# Designing a minibinder against a Vagococcus ACT domain-containing protein

The target, an ACT domain-containing protein from Vagococcus (possibly one domain of it): MKLLLNEEEHYSVVQFPASYQPNMVEMKGFKSVIWTAEECSVVAVTAQLDPTEAIAVEDGWVLLQISGVLDFALTGILTQIANPLAEAGVSIFALSTYNTDYVLLKAVDVERSLPVLAAAGHQVTTA

The starting binder, 86 residues long: GAEREALEKVVAFISSTLAEQAGDGPAHVRIRAPKDGSDGPVDYNGLAAMLPYLLEDLKDYDLSVIAIDDEENDVLDVSITARKRQ

Predicted complex (target, then binder):
Amino acid sequence: MKLLLNEEEHYSVVQFPASYQPNMVEMKGFKSVIWTAEECSVVAVTAQLDPTEAIAVEDGWVLLQISGVLDFALTGILTQIANPLAEAGVSIFALSTYNTDYVLLKAVDVERSLPVLAAAGHQVTTA
Amino acid sequence: GAEREALEKVVAFISSTLAEQAGDGPAHVRIRAPKDGSDGPVDYNGLAAMLPYLLEDLKDYDLSVIAIDDEENDVLDVSITARKRQ
Repeated sequence: MKLLLNEEEHYSVVQFPASYQPNMVEMKGFKSVIWTAEECSVVAVTAQLDPTEAIAVEDGWVLLQISGVLDFALTGILTQIANPLAEAGVSIFALSTYNTDYVLLKAVDVERSLPVLAAAGHQVTTA
Repeated sequence: GAEREALEKVVAFISSTLAEQAGDGPAHVRIRAPKDGSDGPVDYNGLAAMLPYLLEDLKDYDLSVIAIDDEENDVLDVSITARKRQ
């Protein structure tokens, strides 16, 4: 797969109470908000988050994005990225939409993840 | 006013569409809106304004909103997914 990595934008994965409503106007670029009965999970650029009501915060993530148009006949796209990283001991946080998948890596793990992804047949372009 | 009425219609359409589809599993809506709202009521401010109403309409659902700027086409690409809670 062709993958795009922007190391200059750092993301946080934040757990909020289920009743939390983030200020979407303040969050530019890539953002994800998921409400369940138990929590509101937010992924956004670290500088754009207000962690005041946060239950838990994980900083230091970078976005790895699949480049180009996905073919829905393809299966295991996320697994093809996640399995090599897991075997190398790299933690990921994955988000799936109808159209594509987004994977977050810890910034400190990027250097060791690149050869793992290349050996798995992926091409990673940095922004 | 007219802006509020347009937004309320979009919210009602999204909510009813998601609820109708989710009867058989997860439901999805994708919105590609100009960043300045020039081709409809959905932009950065419109998305923020819709959110409390969507949450109320879909309070029995797990709701996912993922949005990214499509800089090449100057649009906001928004994916909304709803799954009825068990």

The site centred on the target strand from Phe30 to Trp35. The binder's second strand paired with it through backbone hydrogen bonds, while its second helix lay against target Gln21, Met24 and Trp35. The first and third strands met the target's Thr97–Asn99 loop, and binder Arg85 reached target Thr36 and Ala37.

All structures and outcomes here came from computation, not from measurements of binding. Each mutant was compared with the parent sequence, meaning the best design up to that point.

1. S79D was predicted to be neutral. On the third strand, aspartate kept serine's contact with target Thr97 and added a hydrogen bond to the backbone of target Tyr98. The cost of stripping water from a charged group may have offset that bond. The parent sequence stayed as it was, as it did after every neutral or deleterious result.

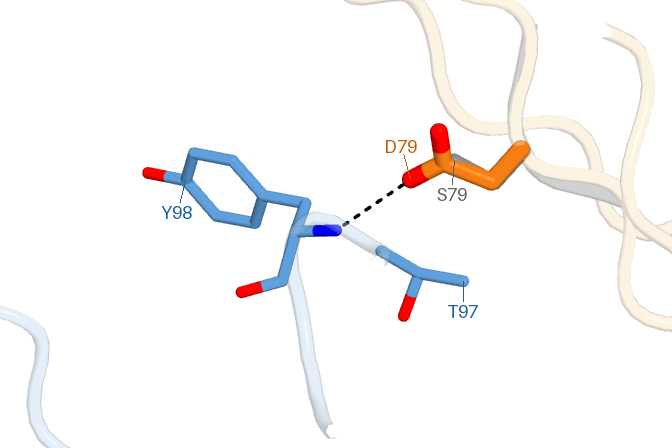
S79D beside target Thr97 and Tyr98, with the old side chain gray, the new one orange and target residues blue. These views use one predicted model apiece and draw its polar contacts as dashes; only those that persist from model to model count as bonds in the text.

2. A67I was expected to leave affinity about the same. This second-strand position kept its backbone pairing and side-chain contact with target Lys31, and isoleucine also reached target Met24. Binder Asp69, however, lost its hydrogen bond to target Gly29, possibly cancelling the gain.

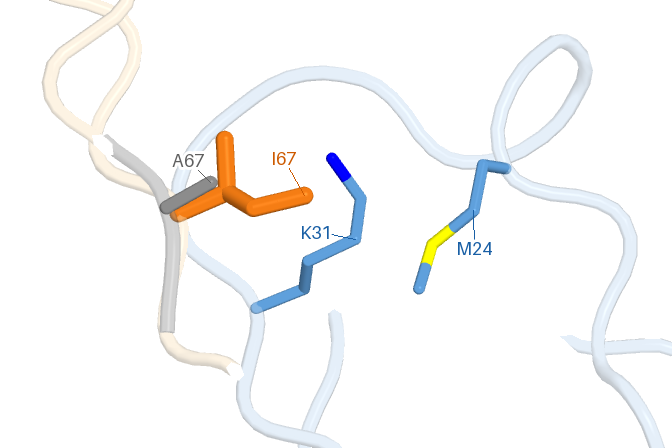
A67I with target Met24 and Lys31.

3. H28K+P52D+L55E+I68E was a far poorer predicted binder. Contacts at binder positions 28 and 52 changed little, while Glu55 and Glu68 formed hydrogen bonds to target Gln21 and Tyr102, respectively. Those glutamates also put charge against target Trp35 and Phe30, where hydrophobic side chains had been. That mismatch was a plausible cause, although no mutation was tested alone.

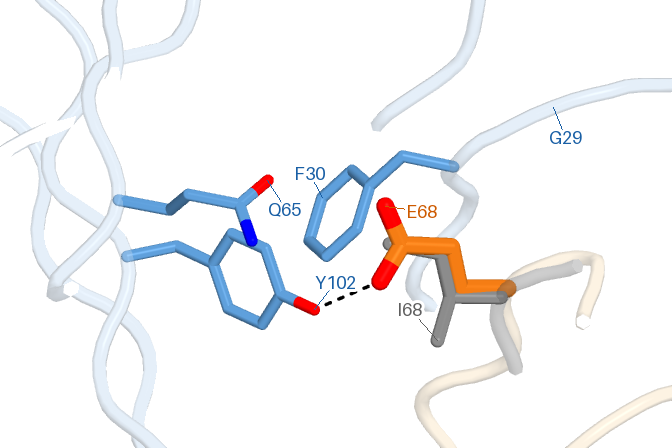
I68E among target Gly29, Phe30, Gln65 and Tyr102.

4. R30L+P52Y+A67E+D69N was predicted to destabilize the complex severely. In the parent sequence, Arg30 had touched target Asn99, Pro52 had grazed target Gln21, and Ala67 and Asp69 had bonded to the target backbone. The mutant could not be placed reliably on the target, so contacts could not explain the loss.

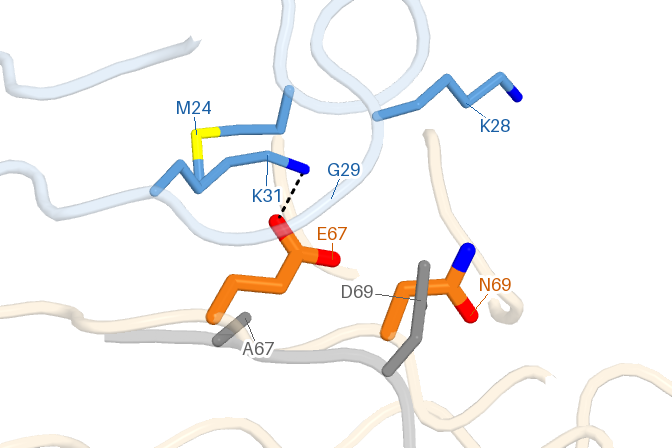
A67E+D69N near target Met24, Lys28, Gly29 and Lys31.

5. D69T made little difference to predicted affinity. Aspartate had bonded to the backbone of target Gly29. Threonine paired with that residue through its own backbone and added hydrogen bonds to target Met27 and Lys31. Such bonds compete with water, which may explain why they brought no net gain.

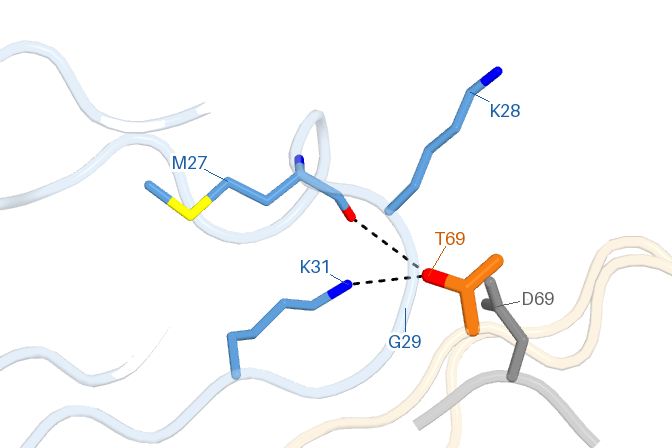
D69T with target Met27, Lys28, Gly29 and Lys31.

6. A67E on its own was predicted to be neutral. Glutamate preserved the strand pairing, touched target Met24 and formed a salt bridge with target Lys31, while binder Asp69 again lost its bond to target Gly29. This mutation alone therefore did not account for the fourth mutant's result.

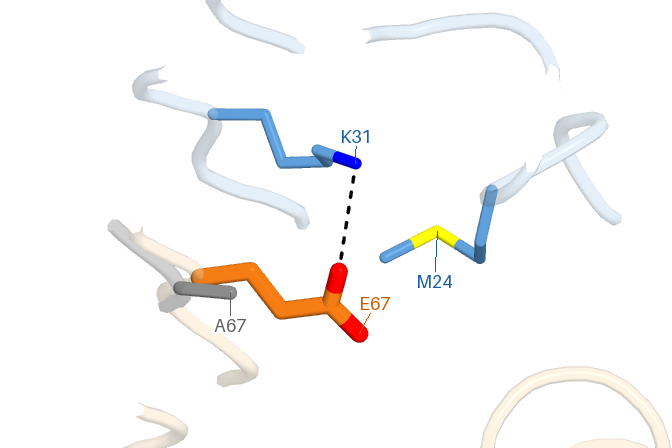
A67E beside target Met24 and Lys31.

7. R30W was neither a better nor a poorer predicted binder. The contact made by this first-strand position moved from target Asn99 to Tyr98, which binder His28 stopped touching. One contact apparently substituted for another.

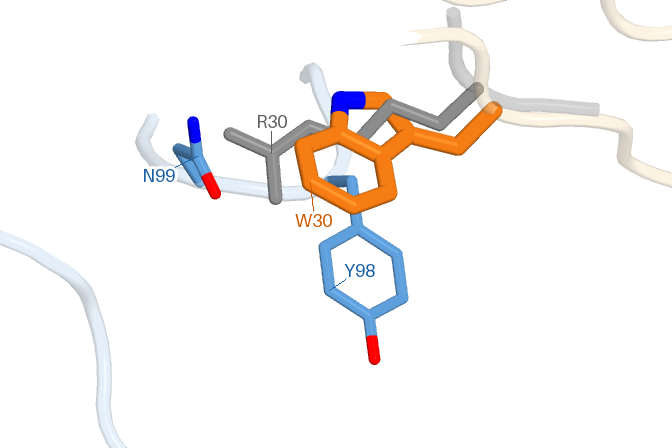
R30W with target Tyr98 and Asn99.

8. R85M was expected to reduce affinity sharply. Arginine, near the binder's C terminus, had rested on target Thr36 and Ala37 and hydrogen-bonded to the Thr36 backbone. With methionine, no dependable binding arrangement emerged. Its side chain is long but neither charged nor a hydrogen-bond donor, suggesting that arginine's polar tip anchored this end of the interface.

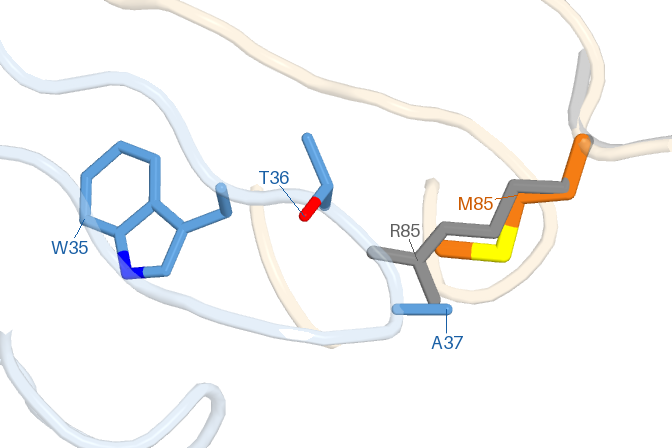
R85M, superimposed on the parent sequence's pose, near target Trp35, Thr36 and Ala37.

9. A27G+R30H+I68V+S79D was predicted to be beneficial. Binder Gly27, like alanine, made no consistent contact, and His30 met target Tyr98 in place of Asn99. Binder Val68 touched target Tyr102 as well as Phe30, while Asp79 added packing and a hydrogen bond with target Tyr98. The second helix also engaged target Val25. S79D had been neutral alone, so the gain presumably needed at least one of the other mutations. All four were carried forward in the new parent sequence.

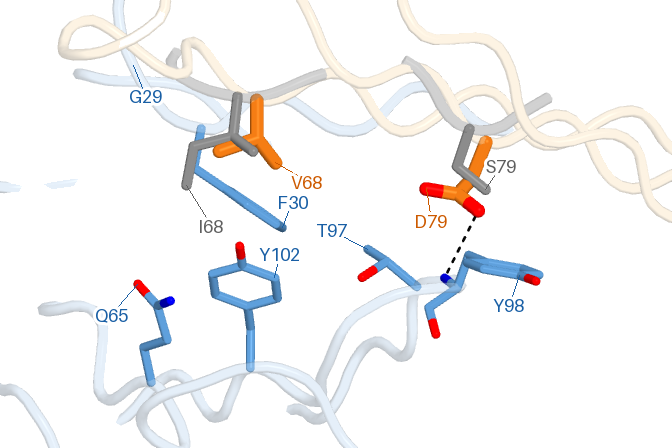
I68V+S79D with target Phe30, Thr97, Tyr98 and Tyr102.

10. L47F was expected to enhance affinity, and it joined the parent sequence. On the second helix, leucine had touched target Val25, whereas phenylalanine spanned Met24 too. The larger ring probably covered this hydrophobic patch more fully. Elsewhere, binder Asp69 gained backbone pairing with target Gly29, and binder Leu51 lost contact with target Trp35.

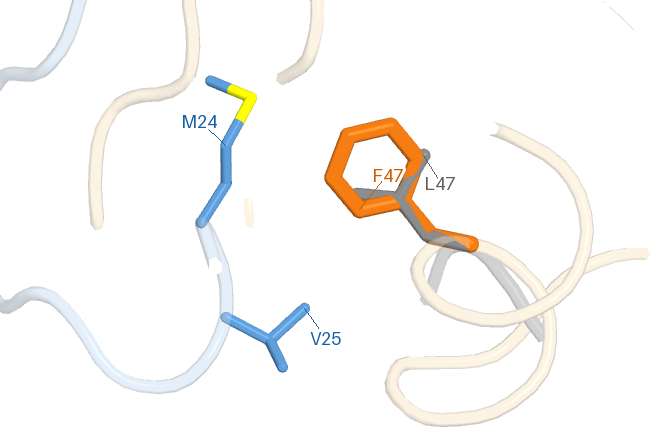
L47F beside target Met24 and Val25.

11. H28V left predicted affinity essentially unchanged. Histidine had leaned on target Tyr98, while valine made no lasting contact. The interaction seemed dispensable, perhaps because binder His30 and Asp79 already engaged that tyrosine.

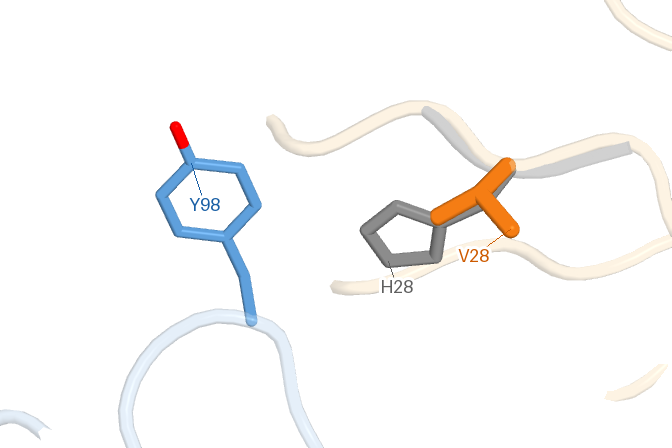
H28V near target Tyr98.

12. Y44E was predicted to stabilize the complex and was carried forward. In the parent sequence, this second-helix tyrosine had only brushed target Val25. Glutamate settled against it, while binder Phe47 lost its own contact there. A negative charge might suit nearby target Lys28, but no salt bridge appeared, and the contacts did not clearly explain the gain.

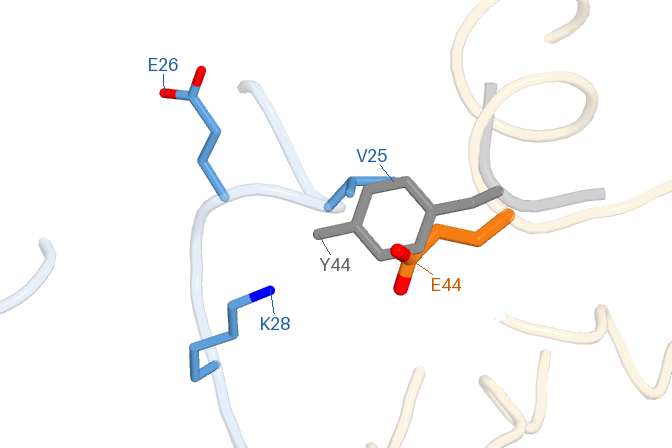
Y44E with target Val25, Glu26 and Lys28.

13. E44V+A48K+L63S+L76M was predicted to be deleterious. Binder Ser63 kept its backbone bond to target Trp35 but lost leucine's packing against that residue, and Val44 hardly reached target Val25. New contacts, including a salt bridge from Lys48 to target Glu26 and Met76 against target Val25, did not compensate. Uncovering the tryptophan was a likely cost, though it could not be separated from the other changes.

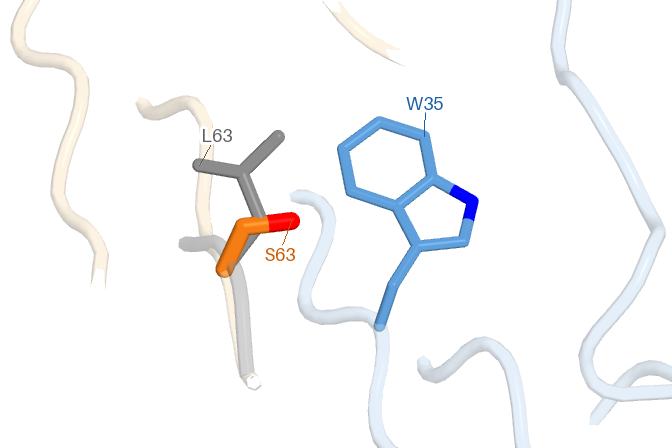
L63S beside target Trp35.

14. H30L+S64I+V65L+R85H was expected to reduce affinity greatly. Binder Leu65 kept valine's contacts and Ile64 gained one with target Ile34, but Leu30 largely withdrew from target Tyr98. Binder His85 touched target Ala37 and lost arginine's hold on Thr36. That echoed R85M and made position 85 a reasonable suspect, without clearing the other mutations.

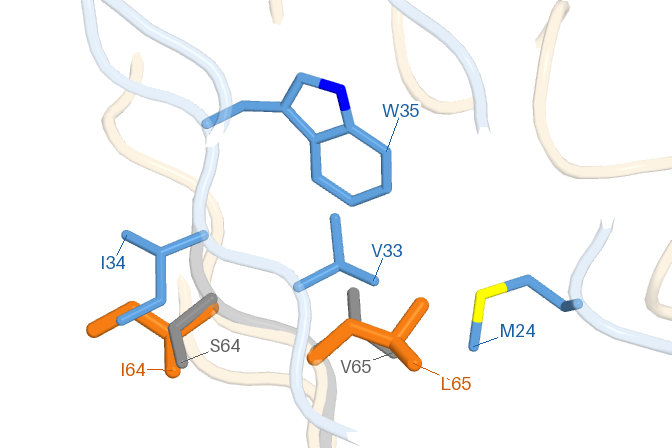
S64I+V65L among target Met24, Val33, Ile34 and Trp35.

15. A67Y was a poorer predicted binder. Like isoleucine and glutamate before it, tyrosine kept the pairing with target Lys31 and reached Met24. Here, though, binder Val65 lost contact with target Met24, as did binder Glu44 with target Val25. The bulky ring may have crowded its neighbours, although the smaller replacements had been tested in an earlier parent sequence.

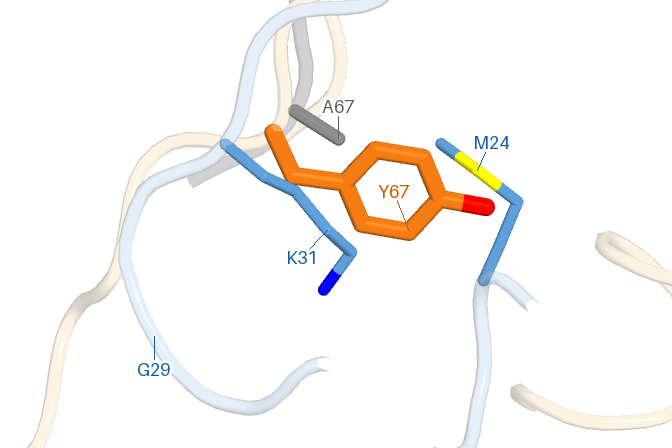
A67Y with target Met24, Gly29 and Lys31.

16. S64W was predicted to be neutral. Serine, on the second strand, had scarcely met target Val33 and Ile34. Tryptophan lay against target Ile34 and Leu95 and hydrogen-bonded to target Ser32. There was evidently room for it, but the contacts did not explain why it brought no benefit.

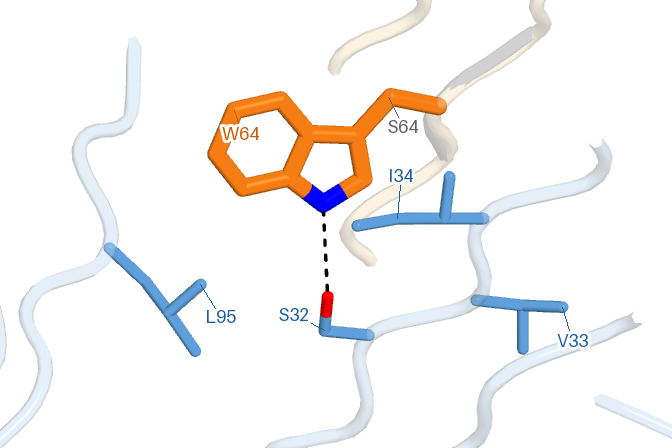
S64W near target Ser32, Val33, Ile34 and Leu95.

The best design was the twelfth mutant, which carried A27G+R30H+Y44E+L47F+I68V+S79D. It was a far better predicted binder than the starting design, with a confidently modelled interface.

Its sequence: GAEREALEKVVAFISSTLAEQAGDGPGHVHIRAPKDGSDGPVDENGFAAMLPYLLEDLKDYDLSVIAVDDEENDVLDVDITARKRQ

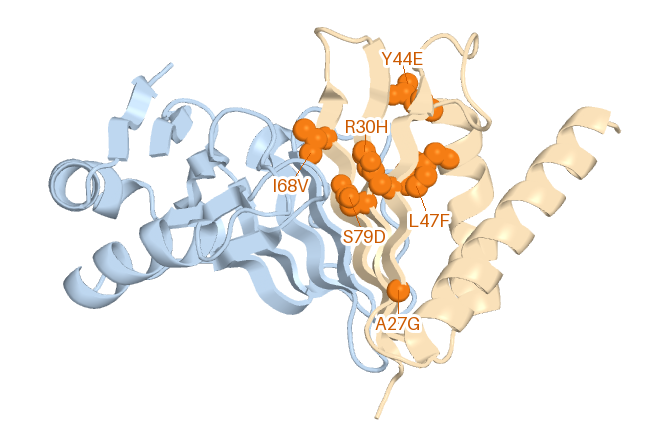
The whole final complex, with the target pale blue, the binder pale orange and side chains that differ from the start as orange spheres.

Against this target, the predictions favored a binder strand whose backbone at positions 63, 65, 67 and 69 paired with target Trp35, Val33, Lys31 and Gly29. Hydrophobic side chains surrounded that pairing: binder Leu51, Leu55, Leu63 and Val65 against target Trp35, and binder Ile66 and Val68 against target Phe30. Single mutations most clearly supported binder Arg85 at the target Thr36 backbone, an aromatic Phe47 at target Met24, and Glu44 beside target Val25. Binder His30 and Asp79, at target Tyr98, were favored only as part of a combination.

The predictions disfavored replacing binder Arg85 or putting a bulky ring at position 67. Less certainly, since the evidence came from combined mutations, they disfavored charged or small polar residues at binder positions 55, 63 and 68. Extra hydrogen bonds or salt bridges alone were not enough to raise predicted affinity.